# Fitting an antibody to the helical face of Immunity protein 51

The surface in question, on Immunity protein 51 from Actinomycetes, is formed by two helical stretches and the loop that follows the second. An antibody Fv covers it with loops from both its heavy and light chains. All the structures and binding effects here are computed, and none is measured.

Target: MDGVEVAEIAPGEYSLSLAAGTTDVDDVISELGHEPNGYFWEGIVELLVRSEAPTLEGRFSSDPEAGAFYATSTDRNALDDLAVLLHAVAADGHRLRRLVKFAEANGFEFDD

Starting Fv: VH: QVQLVQSGAEVKKPGSSVKVSCKASGYTFEDYVTHWVRQAPGQGLEWIGYIFPGLDHTEYNQKFKDKATITADESTNTAYMELSSLRSEDTAVYYCARINGDDAYWGQGTLVTVSS VL: DIQMTQSPSTLSASVGDRVTITCSASSSVSSVHWYQQKPGKAPKLLIYTTSNLYSGVPARFSGSGSGTEFTLTISSLQPDDFATYYCHQQSLWTNTFGQGTKVEVK

Here is the predicted structure of the unmutated complex.
């Protein structure tokens, strides 16, 4: 279980969720000086969309919380594509480290 | 010691291209953004774009999107900027720079002169 | 998109003067950096993230501001301070320098 799920929450409306504190990279997040919460993962999503998947821009809305990151859309394919990217990052501490370094090199601040 | 060393001055004819190099040392090249900035004679600083080698990610000033191509070679810790279809108004000093949120290191600059 | 406009473009001043340079952004930015440049040399960082003094920069330099308006102040101008100053907006997507302010001897 990777903690990234996409579900229909109403007819034609979908939600992606990532439960905070459940990933293989939580220790890397803490090592980098961040909290593994929904606000941190919102920042990662922003970085991923810009750097790897710009076609996802504007196709979902983010709704982070302390315990989880959520995204909603009427476009299930956008959330499925985002889920693939998030799953890969949540399982790869080197890739996560690269994204955080990219953010910090540009003065980006996580809300975590 | 962080250091950025650029290739030497170039004299080019209009319509040609030039590739300027920027060799980094003293830090982990792929962990930082390398910027390119130009300064025409008597003029201000103008941001061209950057590369983050760790993600192979580039961003460009829209003015330069069809003029400049920024690349990097992680094996040699070197960033490159290629300028195409050179015109006389491209005459400038071109800088590479590692600009963080709290630190900045600049190359020595490369003068590119475009004249017939 | 964000444009950075400095004022004034040129400033004549004497040693000991208080010098104030402003930088206006076309839309809100989180912070700016300030650089000093002397002829024939690469720019040097003075102030980062609006108000933080870079290592080795004299205490007579200070920065302030928020939103769209930012200021570099030199409390008592010294001979070494005659130079051109640039504000710089940095983000993940775009970077913009102001057009520069030349501080020259009166």
């Amino acid at each position: 279980m990777d903690g990234v799920e996409v579900a229909e929450i109403a007819p034609g409306e979908y939600s992606l969720s990532l439960a905070a504190g459940t990933t293989d990279v939580d220790d890397v997040i803490s090592e980098l000086g961040h909290e593994p919460n929904g606000y941190f993962w919102e920042g990662i999503v922003e970085l991923l969309v810009r750097s790897e998947a710009p076609t996802l821009e504007g196709r979902f809305s983010s709704d982070p919380e302390a315990g989880a990151f959520y995204a909603t859309s009427t476009d299930r394919n956008a959330l499925d594509d985002l889920a693939v990217l998030l799953h890969a990052v949540a399982a790869d501490g080197h890739r996560l480290r690269r994204l955080v370094k990219f953010a910090e090199a540009n003065g980006f601040e996580f809300d975590d | 010691q962080v250091q950025l060393v650029q290739s030497g001055a170039e004299v080019k004819k209009p319509g040609s291209s030039v590739k300027v190099s920027c060799k980094a040392s003293g830090y982990t090249f792929e962990d930082y953004v390398t910027h390119w900035v130009r300064q025409a004679p008597g003029q201000g600083l103008e941001w061209i774009g950057y590369i983050f080698p760790g993600l192979d990610h580039t961003e460009y000033n829209q003015k330069f999107k069809d003029k400049a191509t920024i690349t990097a070679d992680e094996s040699t810790n070197t960033a490159y900027m290629e300028l195409s279809s050179l015109r006389s108004e491209d005459t400038a000093v071109y800088y590479c720079a590692r600009i963080n949120g709290d630190d900045a290191y600049w190359g020595q600059g490369t003068l590119v002169t475009v004249s017939s | 998109d964000i444009q950075m406009t400095q004022s004034p473009s040129t400033l004549s001043a004497s040693v000991g003067d208080r010098v104030t340079i402003t930088c206006s952004a076309s839309s809100s930015v989180s912070s700016v950096h300030w650089y000093q440049q002397k002829p024939g040399k690469a720019p040097k960082l003075l102030i980062y993230t609006t108000s933080n003094l870079y290592s080795g920069v004299p205490a007579r330099f200070s920065g302030s501001g928020s939103g769209t308006e930012f200021t570099l102040t030199i409390s008592s101008l010294q001979p070494d301070d005659f130079a051109t100053y640039y504000c710089h907006q940095q983000s993940l997507w775009t970077n913009t320098f102001g057009q520069g302010t030349k501080v020259e001897v009166k």

Numbering runs sequentially along each chain, without an antibody numbering scheme. Antibody residues are marked heavy or light, and the rest belong to the target. Each variant is compared with the parent sequence, meaning the best design so far.

## Around Ala105 and the neighboring loop

Heavy Val33, in CDR-H1, rests against target Ala105. What does heavy V33A do to binding?

Result: Predicted binding is essentially unchanged, so valine stays. Alanine only grazes Ala105, suggesting that this contact contributes little.

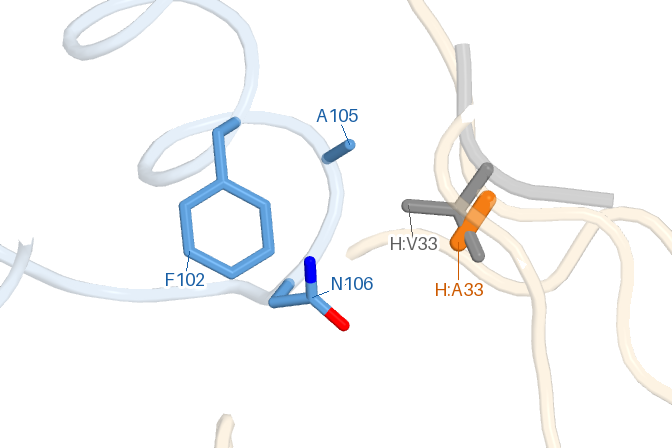
Heavy V33A near target Phe102, Ala105 and Asn106, with the old side chain in gray, the new one in orange and target residues in blue. Only one of the repeated predictions is pictured each time, with dashes for its possible hydrogen bonds; a bond that most other predictions lack is treated as absent in the text.

Heavy Phe52, in CDR-H2, lies against Lys101 and Phe102, while light Ser91, in CDR-L3, brushes Asn106. What is the outcome of heavy F52L with light S91T?

Result: A large predicted reduction. The complex cannot be modelled with confidence, so there are no new contacts to interpret. Losing the aromatic ring may matter, but the two substitutions are not separated.

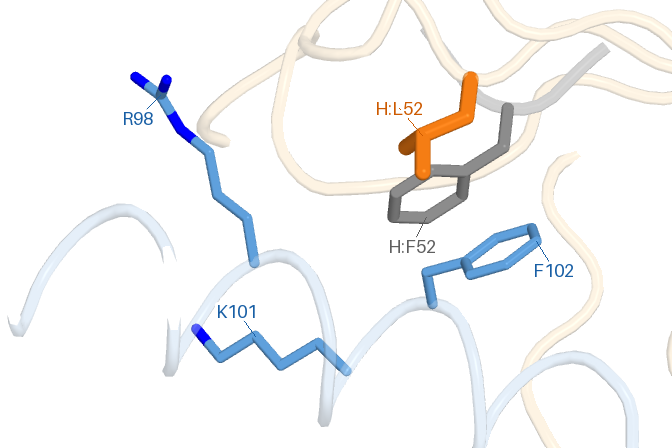
Heavy F52L with target Arg98, Lys101 and Phe102.

Light Ser30, in CDR-L1, has no stable target contact, and light Gln90, in CDR-L3, leans on Asn106. Does a variant with light S30N and Q90N retain less affinity than the parent sequence?

Result: No, it is predicted to hold more, and it becomes the parent sequence. Light Asn30 hydrogen-bonds to the Gly107 backbone and lies against Glu109, while light Asn90 bonds to the Ala105 backbone. Heavy Tyr50 also gains a hydrogen bond to Asn106. Short amides plausibly suit the backbone groups exposed where a helix ends, though neither substitution can claim the gain alone.

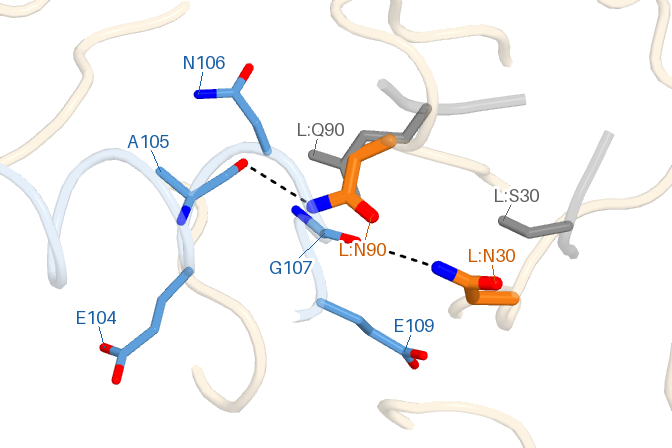
Light Q90N and S30N with target Glu104, Ala105, Asn106, Gly107 and Glu109.

Heavy Gly101, in CDR-H3, just reaches Glu104. What does heavy G101L do to affinity?

Result: It leaves predicted affinity about the same, and glycine stays. Leucine only skims Glu104 and Gly107, apparently finding no pocket to fill.

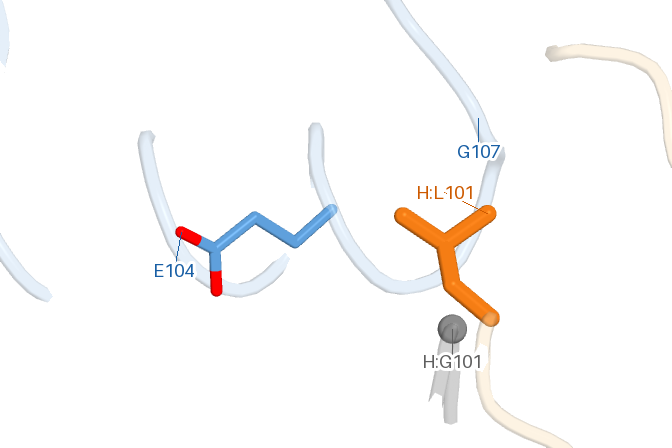
Heavy G101L with target Glu104 and Gly107.

## The edges of the interface

Neither heavy Asp102, in CDR-H3, nor light Val32, in CDR-L1, keeps a steady hold on the target. How do heavy D102N and light V32G affect binding?

Result: They enhance predicted binding, and both are carried forward. Neither new residue engages the target, so contacts do not explain the gain. Removing a charge or altering loop shape might act indirectly.

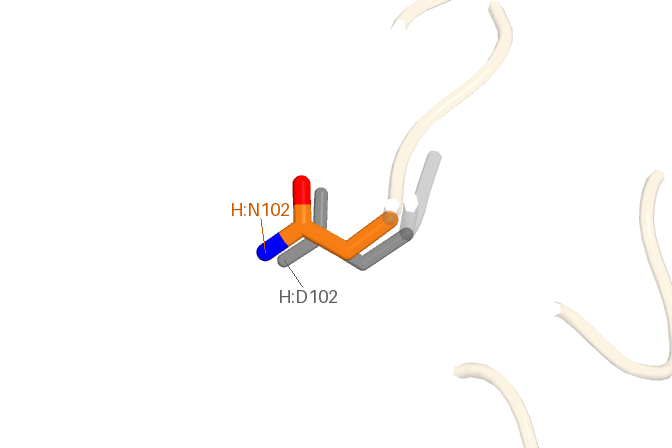
Heavy D102N, with no target residue close enough to draw.

Heavy Tyr32, in CDR-H1, makes only glancing contact with Lys101. What is the binding outcome of heavy Y32D?

Result: A predicted improvement, making this the new parent sequence. Aspartate forms a salt bridge with Lys101, although light Trp93 loses contact with Phe108. A carboxylate probably serves this lysine better than a loosely placed ring.

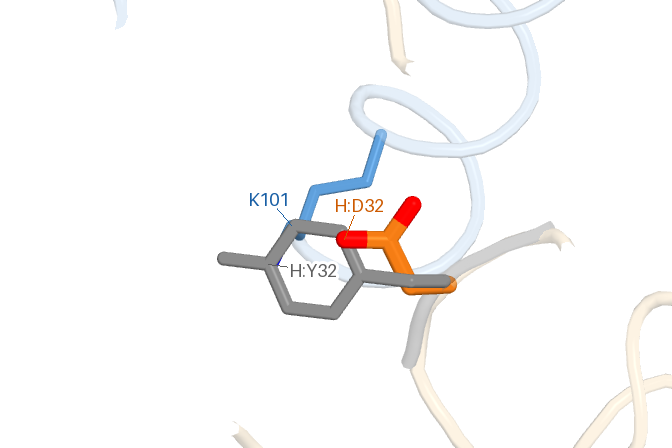
Heavy Y32D with target Lys101.

Heavy Asn100, in CDR-H3, grazes Glu104 and Ala105, and light Gly32 has no lasting contact. Is affinity lower with heavy N100Q and light G32V?

Result: Yes, it is predicted to be lower, and the parent sequence stays. Both positions keep their contact patterns, but heavy Tyr50 leaves Phe102 and heavy Leu55 leaves Ser51 and Glu52. This hints that light Gly32 helps indirectly, though the longer glutamine could equally be responsible.

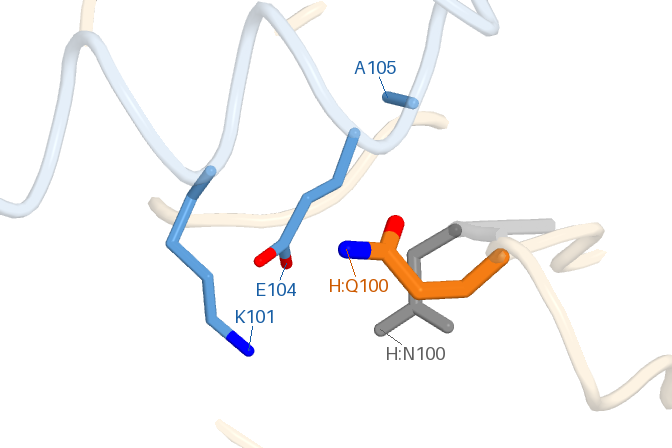
Heavy N100Q with target Lys101, Glu104 and Ala105.

## The patch around Phe102

Heavy Phe52 now covers Arg98 and Phe102. Its CDR-H2 neighbor, heavy Leu55, spans both helices, meeting Ser51, Glu52, Arg98, Leu99 and Phe102. What do heavy F52M and L55Y do to affinity?

Result: They sharply reduce predicted affinity. Both keep their partners, and tyrosine even adds a hydrogen bond to the Leu99 backbone, while heavy His57 loses Ser51. The contacts hardly account for so large a drop, but a flexible methionine or bulky tyrosine may fit less snugly.

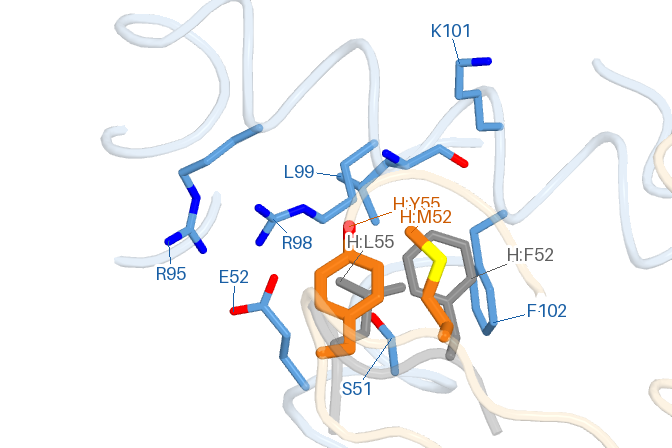
Heavy L55Y and F52M with target Ser51, Glu52, Arg95, Arg98, Leu99, Lys101 and Phe102.

Heavy His57, also in CDR-H2, sits against Arg50, Ser51 and Phe102, and light Ser91 brushes Asn106. How does binding respond to heavy H57Y with light S91G?

Result: Predicted binding is impaired. Tyrosine keeps those contacts and hydrogen-bonds to Arg50, and glycine still brushes Asn106. However, heavy Tyr50 slips off Phe102, and heavy Leu55 off Ser51 and Glu52. The larger ring may displace its neighbors, or glycine may loosen CDR-L3.

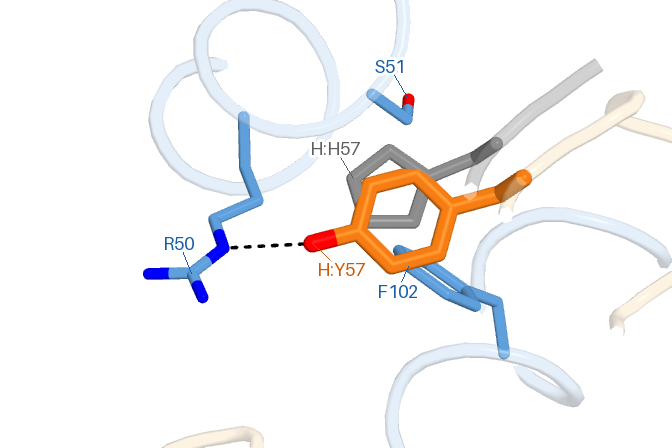
Heavy H57Y with target Arg50, Ser51 and Phe102.

Heavy Asp31, in CDR-H1, forms a salt bridge with Arg98. Heavy Tyr50, in CDR-H2, touches Phe102 and hydrogen-bonds to Asn106. What is the outcome of heavy D31N with Y50I?

Result: A steep predicted reduction. Asparagine keeps only a neutral hydrogen bond to Arg98, isoleucine scarcely reaches Asn106, and heavy Gly54 loses its backbone bond to Arg98. The missing charge and the missing phenol ring could both contribute.

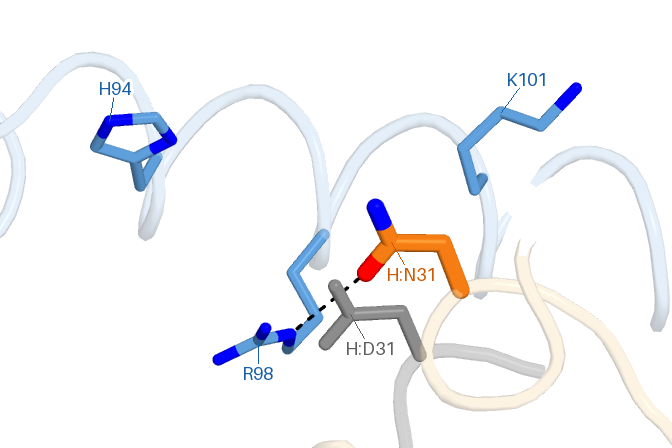
Heavy D31N with target His94, Arg98 and Lys101.

Heavy Gly54, in CDR-H2, hydrogen-bonds to Arg98 through its backbone. Does the heavy G54Q variant retain less affinity?

Result: Yes, far less by prediction. Glutamine lies against Arg98 without that bond, heavy Asp31 switches its salt bridge to Lys101, and heavy Phe52 also leaves Arg98. Glycine probably allows the loop shape, or the space, needed to seat this arginine.

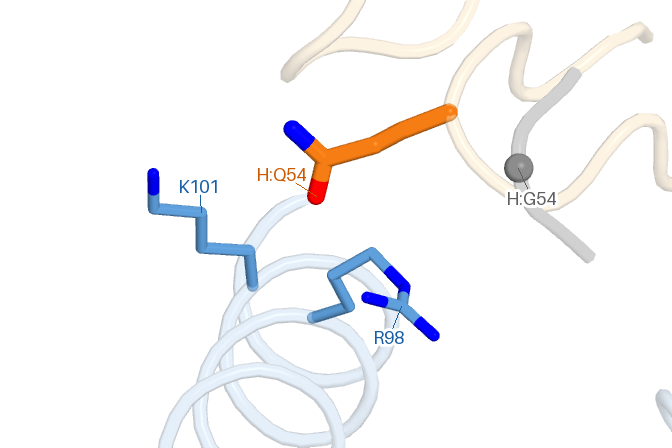
Heavy G54Q with target Arg98 and Lys101.

Heavy Val33 rests on Ala105, while heavy Pro53, in CDR-H2, has no regular target contact. What do heavy V33H and P53A do to affinity?

Result: They greatly reduce predicted affinity. Histidine reaches Phe102, Ala105 and Asn106, and alanine remains out of contact. Asn106 gains hydrogen bonds to the light chain but loses heavy Tyr50. Since alanine is tolerated at heavy position 33, crowding by histidine is plausible, as is a loop loosened by losing proline.

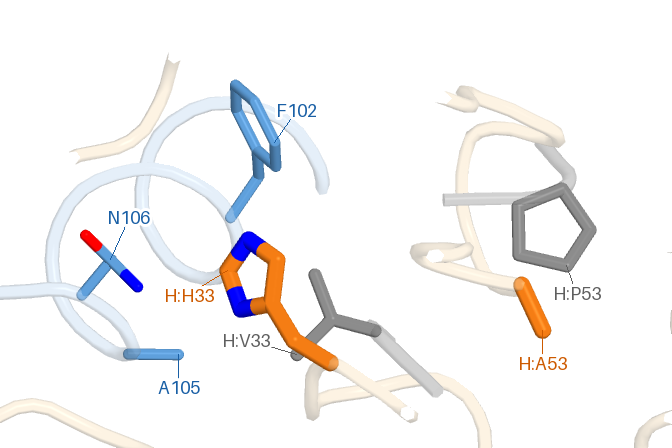
Heavy V33H and P53A with target Phe102, Ala105 and Asn106.

The ring of heavy Phe52 lies against Arg98 and Phe102. What does heavy F52V alone do to binding?

Result: It severely impairs predicted binding. Valine keeps only Phe102, and light Asn30 loses Glu109. A broad, flat ring seems to suit these two partners, consistent with the poor showing of the leucine and methionine variants.

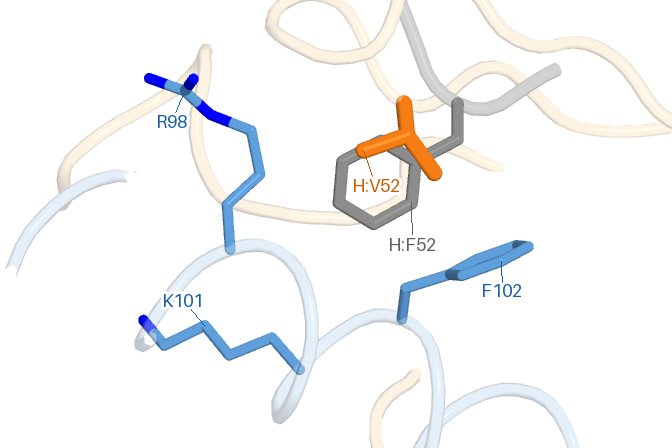
Heavy F52V with target Arg98, Lys101 and Phe102.

## Arg98, Lys101 and the adjoining surface

Heavy Asp31 and heavy Asp32 form salt bridges with Arg98 and Lys101, respectively. What is the outcome of heavy D31E with D32A?

Result: A predicted reduction. The longer glutamate pairs with Arg97 instead and touches Lys101, while alanine makes no stable contact. One new salt bridge apparently cannot replace the original pair.

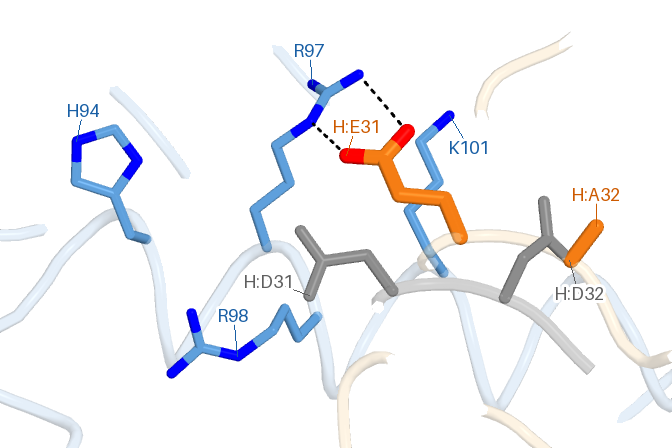
Heavy D31E and D32A with target His94, Arg97, Arg98 and Lys101.

Is affinity lower when heavy D31T alone replaces the aspartate paired with Arg98?

Result: Yes, predicted affinity falls. Threonine touches Lys101 but forms no salt bridge, and light Asn30 loses its bond to Gly107. Together with the asparagine and glutamate variants, this suggests that both charge and length matter here.

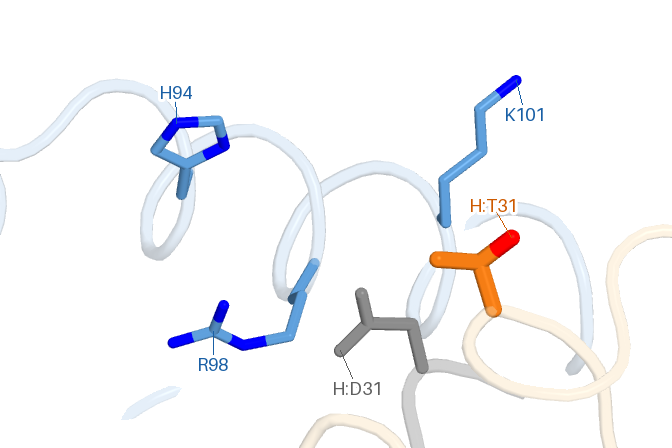
Heavy D31T with target His94, Arg98 and Lys101.

Heavy Leu55 reaches Ser51, Glu52, Arg98, Leu99 and Phe102. What does heavy L55I do to affinity?

Result: It reduces predicted affinity. Isoleucine keeps only Phe102. It is just as hydrophobic, but branches closer to the backbone, which probably stops it from spanning the helices.

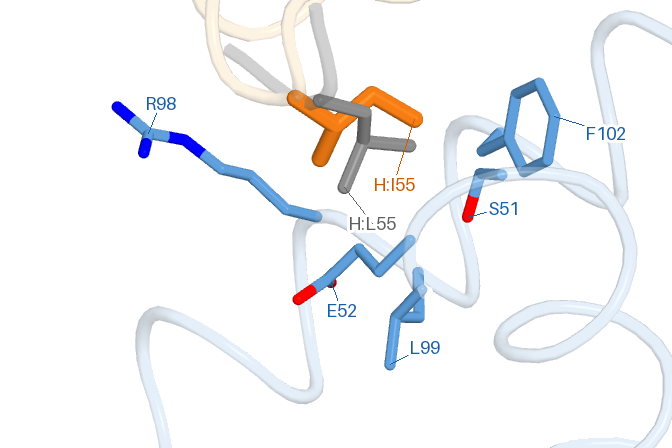
Heavy L55I with target Ser51, Glu52, Arg98, Leu99 and Phe102.

Heavy Tyr50 lies against Phe102 and Asn106, hydrogen-bonding to the latter. How does heavy Y50A affect binding?

Result: It strongly impairs predicted binding. Alanine has no steady contact, and heavy Phe52 and heavy Leu55 also lose partners. Tyrosine likely both grips the target and positions its neighbors, which fits the loss in the isoleucine variant.

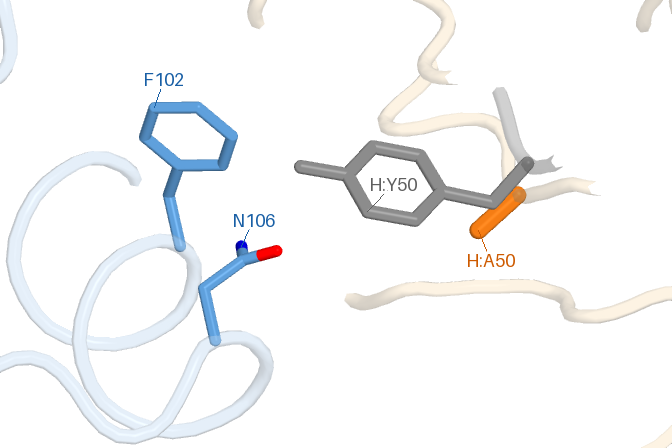
Heavy Y50A with target Phe102 and Asn106.

## What this target wants

The best design carries heavy Y32D and D102N with light S30N, V32G and Q90N. It is predicted to bind far better than the starting Fv, with a confidently modelled interface.

Final Fv: VH: QVQLVQSGAEVKKPGSSVKVSCKASGYTFEDDVTHWVRQAPGQGLEWIGYIFPGLDHTEYNQKFKDKATITADESTNTAYMELSSLRSEDTAVYYCARINGNDAYWGQGTLVTVSS VL: DIQMTQSPSTLSASVGDRVTITCSASSSVNSGHWYQQKPGKAPKLLIYTTSNLYSGVPARFSGSGSGTEFTLTISSLQPDDFATYYCHQNSLWTNTFGQGTKVEVK

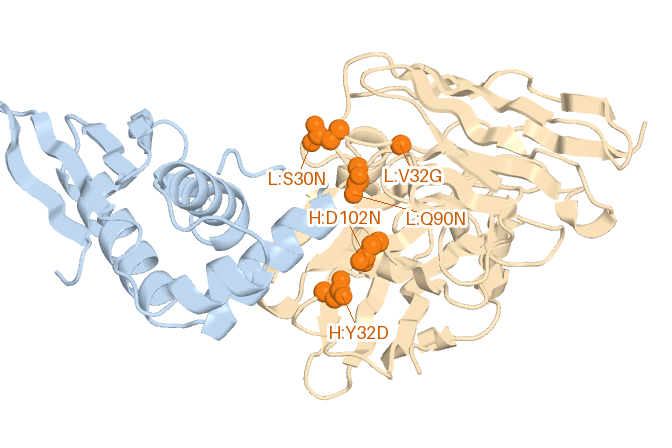
The whole final complex, with the target in pale blue, the binder in pale orange and side chains that differ from the start as orange spheres.

The predictions favor surrounding target Phe102 with aromatic heavy Tyr50 and heavy Phe52, plus heavy Leu55 to bridge the helices. Heavy His57 and light Trp93 complete that cluster, and heavy Glu59 pairs with Arg50, though the last two are never varied.

They also favor aspartates at heavy 31 and 32 for target Arg98 and Lys101, and glycine at heavy 54. At the helix end, asparagines at light 30 and 90 are favored as a pair for bonding to the target backbone.

The predictions argue against shrinking the aromatic rings, changing the shape of heavy Leu55, adding a glutamine side chain at heavy 54, or neutralizing heavy Asp31. An extra hydrogen bond is no assurance of a predicted gain, especially when neighboring residues lose their contacts.